# Mutating a nanobody against a Cypionkella gene transfer agent family protein

An aspartate sits on a helix among largely hydrophobic neighbours in the target, a gene transfer agent family protein from Cypionkella sp. (possibly just one domain of it). The binder was a 113-residue nanobody.

Target sequence: MPDKISHRGFFGTTDYTFCLTDEMLTELEHITGQGIGAIYATFIAGQFAADSLREIIRLGMIGGGASPEYSLRKVQAYATNRPLGELMALALNILDARWSGVADDAQLAEAAATGDLAAALQVPA

Starting nanobody: DVQLVESGGGLVQPGGSLRLSCAASESTISKDILAWYRQGPGEQRELVAVIMRYGMLYYADSVKGRFTISRDNAKNMVYLLMSNLRPEDTAVYYCNRLWGDPWGQGTQVTVSS

In silico complex, binder last:
Amino acid sequence: MPDKISHRGFFGTTDYTFCLTDEMLTELEHITGQGIGAIYATFIAGQFAADSLREIIRLGMIGGGASPEYSLRKVQAYATNRPLGELMALALNILDARWSGVADDAQLAEAAATGDLAAALQVPA
Amino acid sequence: DVQLVESGGGLVQPGGSLRLSCAASESTISKDILAWYRQGPGEQRELVAVIMRYGMLYYADSVKGRFTISRDNAKNMVYLLMSNLRPEDTAVYYCNRLWGDPWGQGTQVTVSS
């Protein structure tokens, strides 16, 4: 389900839902010329390209349900000539949500109640 | 104004184990990207391990397979389990948000025979 790979986060003036759907991941790899594993590695190492950072946010907004035009306007307004640190944290959360998945709180509570917490916490990191 | 307080350091023989703890008392850290860093004598501070909000993990090559970062959001805690310790792991260990500004005092780990 898309909401299990979505990040809800503040950007600009309000919260948005960001989701790197399969279509958005394919577009991100095409635009950057990098495979998703390489994109993750460069971002964790702090060796990101500024355009890649903005594209993650833009494509995440589109995958989260915003129109391409709206998403581009927001990135132009709030991710251009802005401090990169805040934008990098957002981009990492978007990547992480797609990579790790977002745990269902009800599933974690049920696993803890049945003693199966270790299995629930072994979801790929 | 969030303080992250490190503890659990000590003197340990090579091959030994320690678990470091990191507590936040004034705010919830469950949504943060959290990291352990270390600084050895005369060295620059280096990133050791990261645990991301949704569970993705990162480890420096020098500690892969020996260290495990984890968090307990209910207790508002982050941990670093260090196994098979080596003298070169001797350092002051710091917990912080990834690229966070205020640093705590750290906790000293000394690995010596």

All structures and binding changes here were computed, and none was observed experimentally. Numbering runs sequentially along each chain, not by an antibody scheme.

That aspartate is target D96. In the starting model, the nanobody's CDR2 lay against it and reached target H7, Y40 and I44, while CDR1 and CDR3 met target L92. Mutated positions always belong to the nanobody.

## I33→Y, Y54→D and G55→R

I33 in CDR1 rested on target L92. In CDR2, Y54 hydrogen-bonded to target H7, packed against H7, N93, D96, A97 and V102, and made a backbone hydrogen bond to D96. G55 only grazed target D96 and S100. When these mutations were introduced, predicted binding declined sharply.

No reliable pose emerged. Putting a carboxylate beside target D96 may have hurt, but the three effects could not be separated.

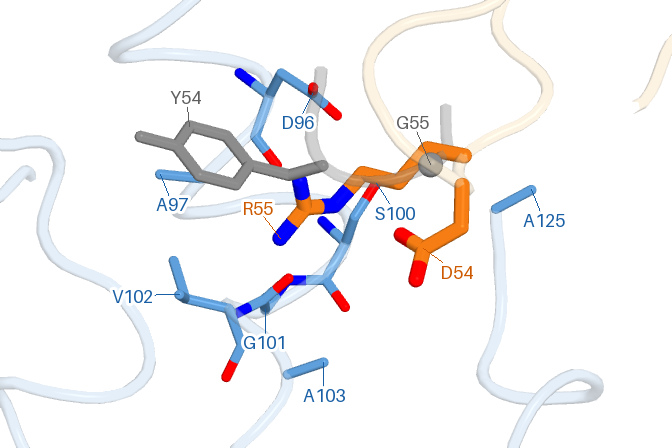
Y54→D and G55→R laid onto the earlier pose near target D96, A97 and S100, with old side chains gray, new ones orange and target residues blue. Here and below, any dashes link polar atoms that lie close in one sampled model; the text counts only contacts that most of the models share.

## L57→I

L57 in CDR2 had no stable contact with the target. The predicted outlook for L57→I was neutral.

Isoleucine made no lasting contact either, which probably explained the indifference. The mutation was not kept.

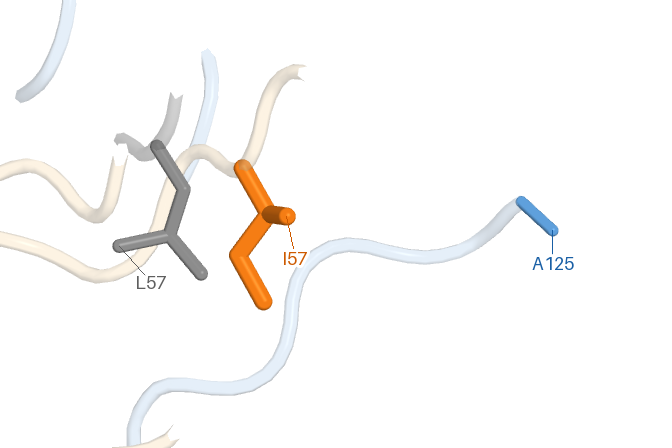
L57→I near target A125.

## I33→P and Y54→F

I33 touched target L92, and Y54 hydrogen-bonded to target H7. According to the prediction, this pair made the binder worse at holding the target.

The pose was uncertain. Phenylalanine lacks the hydroxyl that could bond to histidine, and proline restricts the backbone, so either could have been responsible.

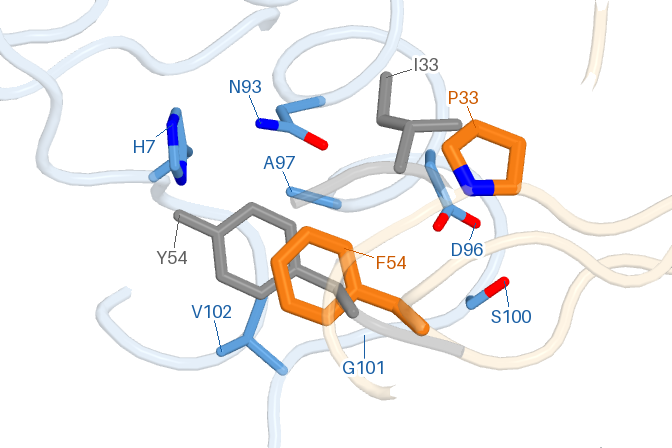
Y54→F and I33→P with target H7, N93, D96 and A97.

## M52→Y and Y58→E

In CDR2, M52 packed against target I44, L92 and D96, and Y58 against I44. The variant's computed affinity came out far behind the starting design's.

It could not be placed with confidence. A rigid ring may have crowded position 52, and glutamate is a poor partner for a hydrophobic isoleucine.

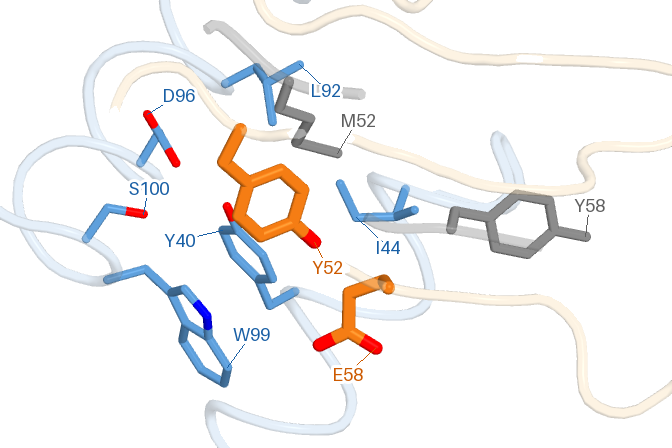
M52→Y and Y58→E with target Y40, I44, L92 and D96.

## I33→T

I33 lay against target L92. With threonine in its place, predicted binding improved, and this became the best design so far.

T33 still touched L92. Nanobody D32 gained a hydrogen bond to target N93, and G55 a backbone hydrogen bond to target D96. Nanobody L98 picked up target I44, while M52 and M56 lost it. Threonine is branched like isoleucine but smaller, which may have let the loops settle differently.

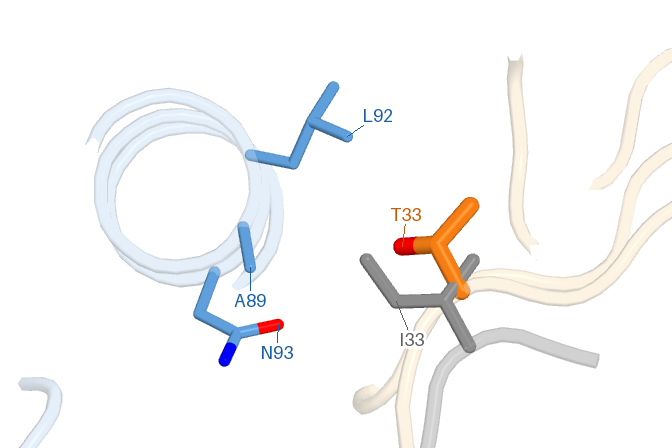
I33→T beside target A89, L92 and N93.

## K31→D and R53→V

K31 in CDR1 had no lasting contact. R53 in CDR2 lay against target N93 and made a backbone hydrogen bond to D96. The computed outlook for the pair was positive, and both were carried forward.

V53 preserved both interactions, suggesting that arginine's charge was dispensable. D31 made a backbone hydrogen bond to target N93 while nanobody D32 lost its bond there, and framework L47 reached target I44. Neither mutation could be credited alone.

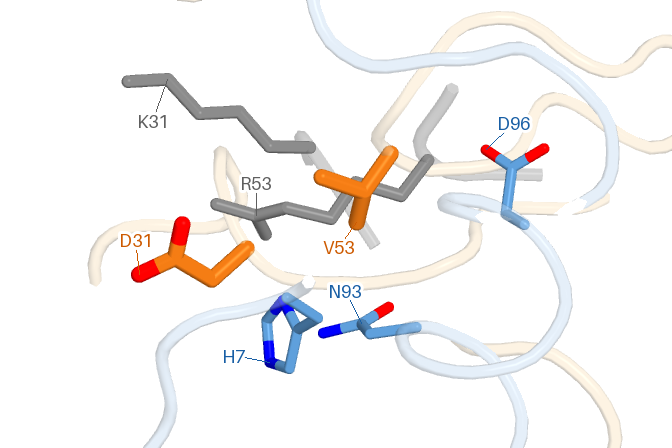
R53→V and K31→D with target H7, N93 and D96.

## D31→Y, T33→M and M56→E

D31 bonded through its backbone to target N93, and T33 touched target L92. M56 in CDR2 packed against target Y40 and W99, with backbone hydrogen bonds to D96 and S100. The model made this variant much worse at holding the target.

No dependable pose was found. A charge between aromatic rings and near target D96 looked unfavourable, though the bulkier CDR1 residues may also have contributed.

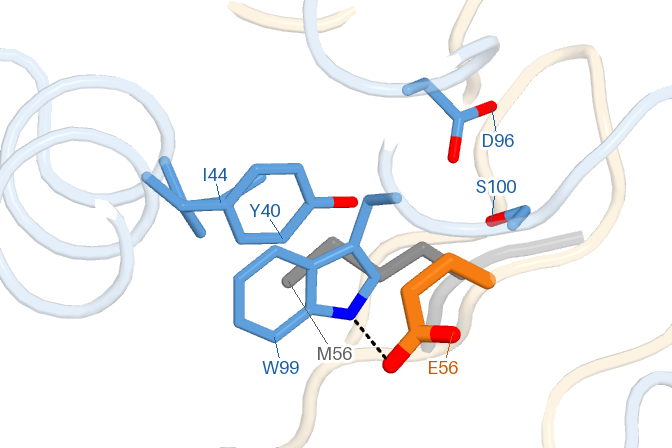
M56→E with target Y40, I44, D96, W99 and S100.

## Y58→I

Y58 leaned on target I44. Against the best design so far, the predicted affinity of Y58→I came out behind.

I58 still touched I44, so the contacts did not explain the drop. A broad ring may cover that side chain better than a short branched one.

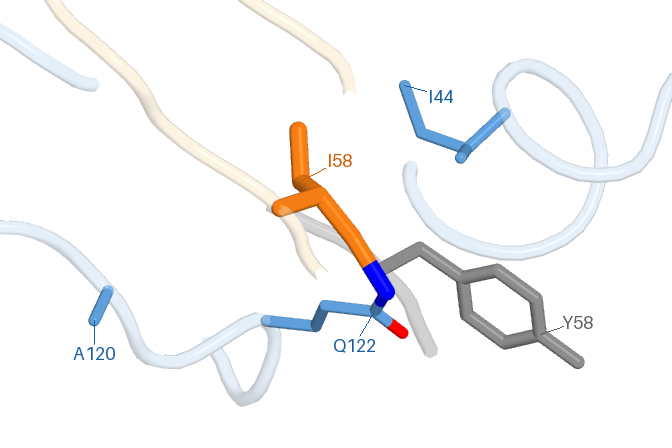
Y58→I with target I44, A120 and Q122.

## Y54→E, G55→I and Y58→D

Y54 spanned target H7 to V102, G55 bonded through its backbone to target D96, and Y58 covered target I44. When all three were replaced, predicted binding fell steeply.

The model settled on no trustworthy pose. Two rings had become acids, and the loop had lost a flexible glycine, any of which could have disrupted CDR2.

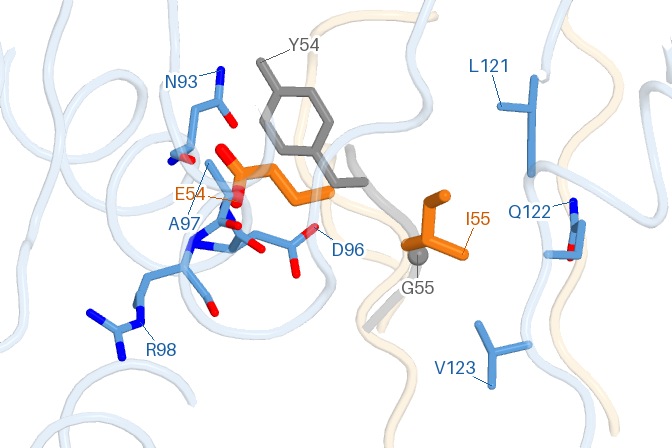
Y54→E and G55→I laid onto the earlier pose near target N93, D96 and A97.

## L34→I

L34 in CDR1 had no persistent contact with the target. The modelled outlook for L34→I was essentially unchanged.

I34 also stayed clear of the target, and nanobody L47 lost its contact with target I44 at no evident cost. Leucine was retained.

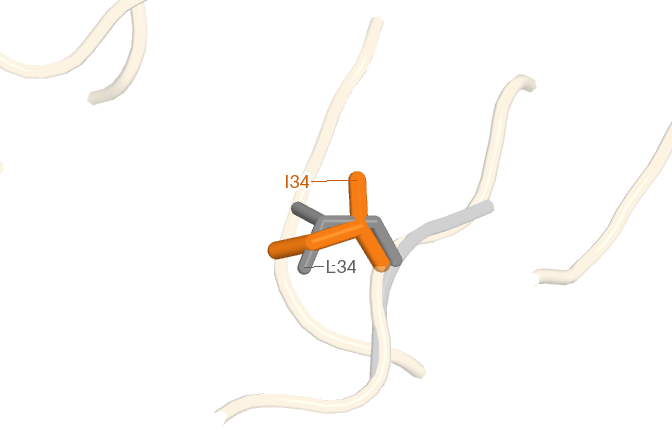
L34→I, with no target residue close enough to draw.

## M52→A, M56→F and G100→A

M52 touched target L92 and D96. M56 packed against target Y40 and W99, with backbone bonds to D96 and S100, while G100 in CDR3 had no stable contact. According to the prediction, these mutations made the binder better at holding the target, and all three were kept.

F56 packed against target Y40, I44 and W99, retaining the backbone bond to S100 but not D96. A52 touched only D96, and A100 remained out of contact. Nanobody L57 gained target P124, while L98 lost target L92. Phenylalanine plausibly suited the aromatic patch, with alanine making room, but no variant isolated either effect.

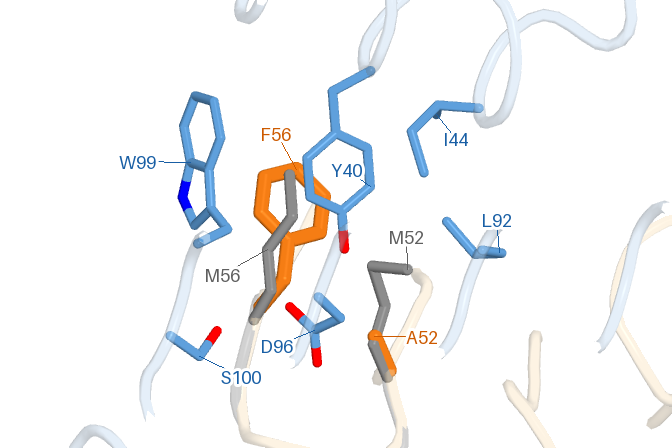
M56→F and M52→A with target Y40, I44, L92, D96 and W99.

## Y58→L and W99→Y

Y58 touched target I44. The nanobody's W99, in CDR3, hydrogen-bonded to the backbone of target F43 and I44 and packed against I44, A45, G46 and M88. The variant's computed affinity trailed the best design so far by a wide margin.

L58 still met I44. Y99 kept the same packing partners but bonded to the backbone of target I44 and A45, and nanobody L57 lost target P124. With so much preserved, the contacts hardly explained the size of the loss. The smaller side chains may have fitted less snugly.

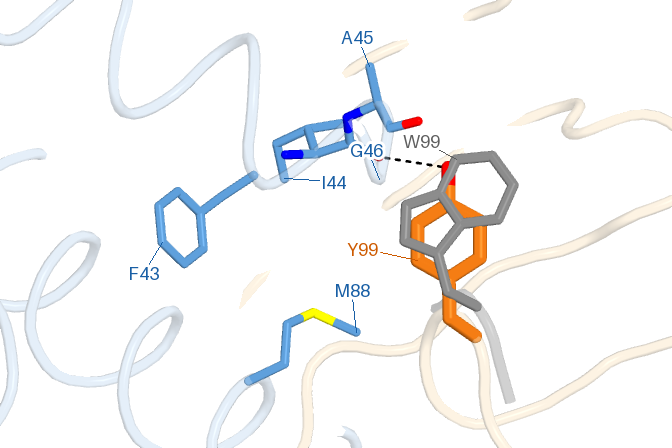
Nanobody W99→Y with target F43, I44, A45, G46 and M88.

## T33→L and L57→I

T33 touched target L92, and L57 now rested on target P124. When both were mutated, predicted binding dropped heavily.

L33 kept L92, but I57 had no stable contact. Nanobody D31 and V53 lost target N93, and Y54 stopped packing on target H7, while nanobody W99 gained target F43, F48 and L92. The larger residue at 33 may have tilted the binder. However, L57→I had been neutral only before L57 reached P124, so it could not be cleared.

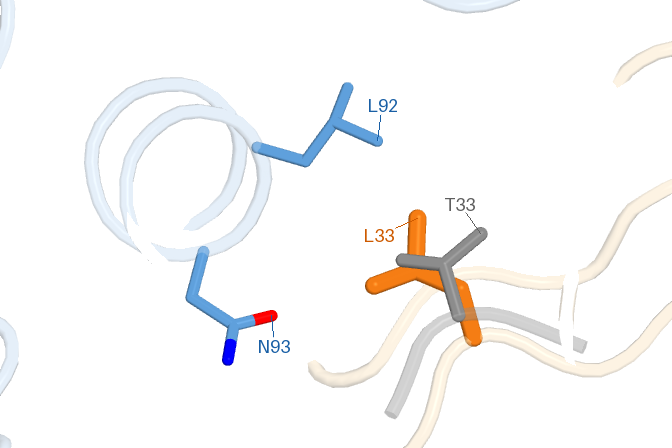
T33→L beside target L92 and N93.

## V50→R and L98→V

V50 in CDR2 and L98 in CDR3 both packed against target I44. The predicted outlook for this pair was strongly negative.

No reliable pose resulted. Arginine would have brought a long, charged side chain into a hydrophobic contact, and valine may have lacked leucine's reach.

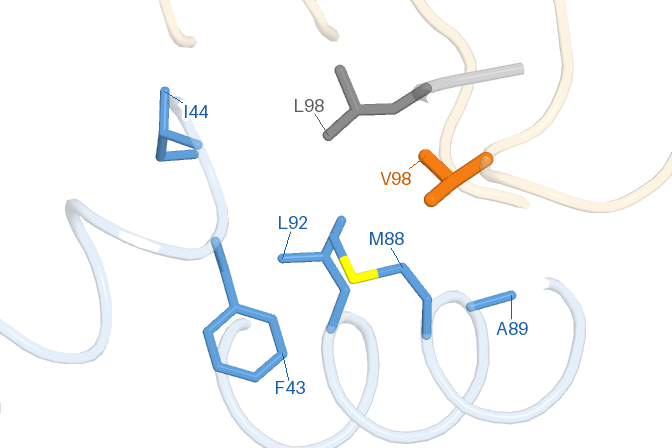
L98→V with target F43, I44, M88, A89 and L92.

## Y54→W

Y54 hydrogen-bonded to target H7 and packed against H7, D96, A97 and V102. The model judged the tryptophan variant far worse at holding the target.

The nanobody adopted a different pose, with W54 bonding to the backbone of target F43 and packing against A45, G46, F48 and M88. The larger ring probably did not fit tyrosine's site.

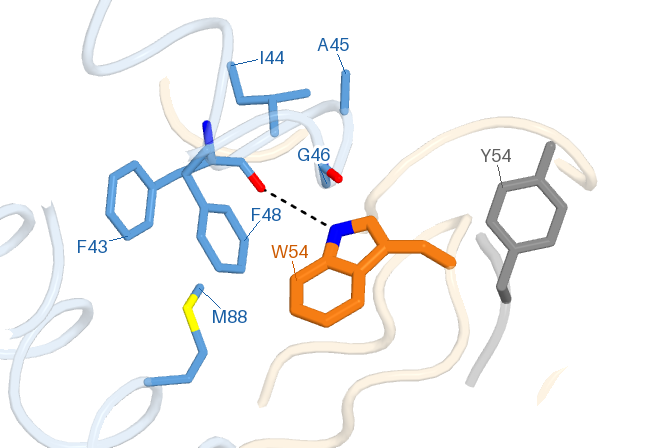
Y54→W with the old binder laid onto the new pose, near target F43, A45, G46, F48 and M88.

## A52→P and L57→F

A52 touched target D96, and L57 touched target P124. Predicted affinity for this variant came out far behind.

P52 still met D96, but F57 made no lasting contact and nanobody F56 lost target I44. Proline may have distorted CDR2, or the new ring may have been poorly accommodated.

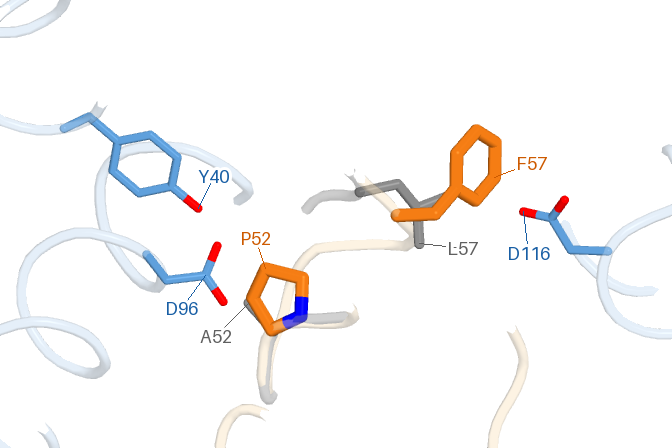
L57→F and A52→P with the old binder laid onto the new pose, near target Y40, D96 and D116.

## Y54→F and L98→Y

Y54 hydrogen-bonded to target H7, and L98 packed against target I44. With both mutations introduced, computed binding declined greatly.

The pose was again uncertain. Both variants containing F54 had lost ground, consistent with a useful hydroxyl, but each carried another mutation, and tyrosine could have crowded position 98.

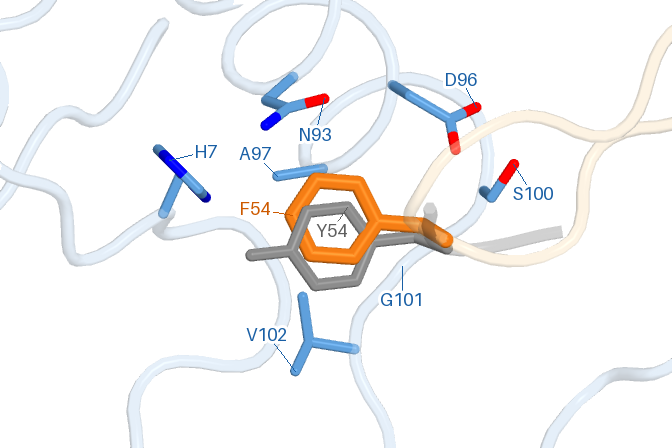
Y54→F laid onto the earlier pose near target H7, D96, A97 and V102.

## L98→N

L98 sat against target I44. The modelled outlook for asparagine here was very poor.

The pose shifted, and N98 touched target A89 instead. Nanobody W99 lost its bonds to the backbone of target F43 and I44, and L57 lost target P124. New backbone bonds from Y54 to target S100 and F56 to D96, plus nanobody W99 packing on target L92, apparently did not compensate. Leucine's shape and hydrophobicity probably helped hold CDR3 in place.

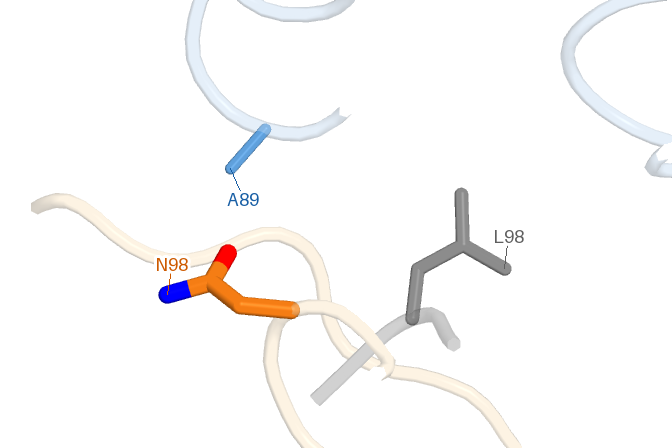
L98→N with the old binder laid onto the new pose, near target A89.

## Y54→E

Y54 lay across target H7, D96, A97 and V102. According to the prediction, glutamate made the binder much worse at holding the target.

No credible pose remained. This single mutation removed the ring and put a negative charge near target D96, either of which could account for the loss.

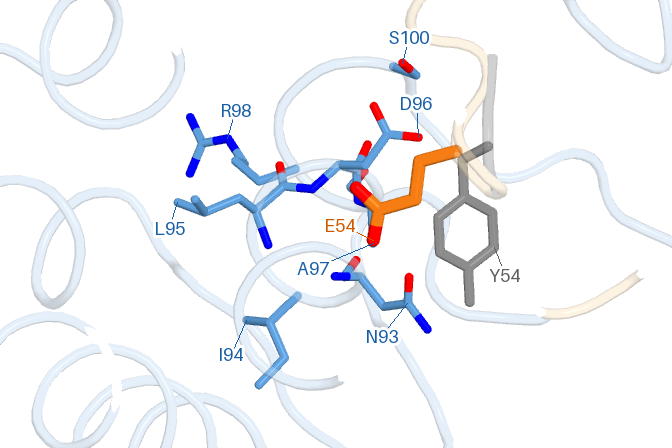
Y54→E laid onto the earlier pose near target N93, D96, A97 and S100.

## What the target wants from a binder

The best design overall carried K31→D, I33→T, M52→A, R53→V, M56→F and G100→A. Its predicted binding was far better than the starting design's, and its interface was modelled with confidence.

Final sequence: DVQLVESGGGLVQPGGSLRLSCAASESTISDDTLAWYRQGPGEQRELVAVIAVYGFLYYADSVKGRFTISRDNAKNMVYLLMSNLRPEDTAVYYCNRLWADPWGQGTQVTVSS

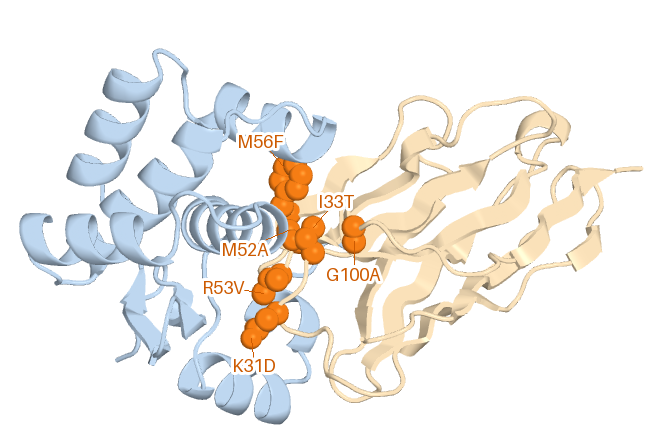
The final complex, with the target pale blue, the nanobody pale orange and side chains that differ from the start as orange spheres.

The predictions favoured meeting target D96 with backbone hydrogen bonds from nanobody positions 54 and 55, with no need for arginine at 53. Tyrosine was preferred at 54, where it could both pack and hydrogen-bond to target H7. Every variant that replaced it fared worse.

Around target I44, they favoured hydrophobic and aromatic side chains: nanobody V50, F56, Y58, L98 and W99. F56 also reached target Y40 and W99, while the nanobody's tryptophan bonded to the backbone of target F43 and I44. Single mutations supported tyrosine at 58 and leucine at 98, whereas the evidence at 50, 56 and 99 came from combinations.

Against target L92, the small threonine was favoured at 33, and alanine at 52 belonged to a successful combination. The predictions argued against glutamate or tryptophan at 54, isoleucine at 58 and asparagine at 98. More tentatively, they disfavoured charges around target I44, bulky residues at 33, and proline at 33 or 52.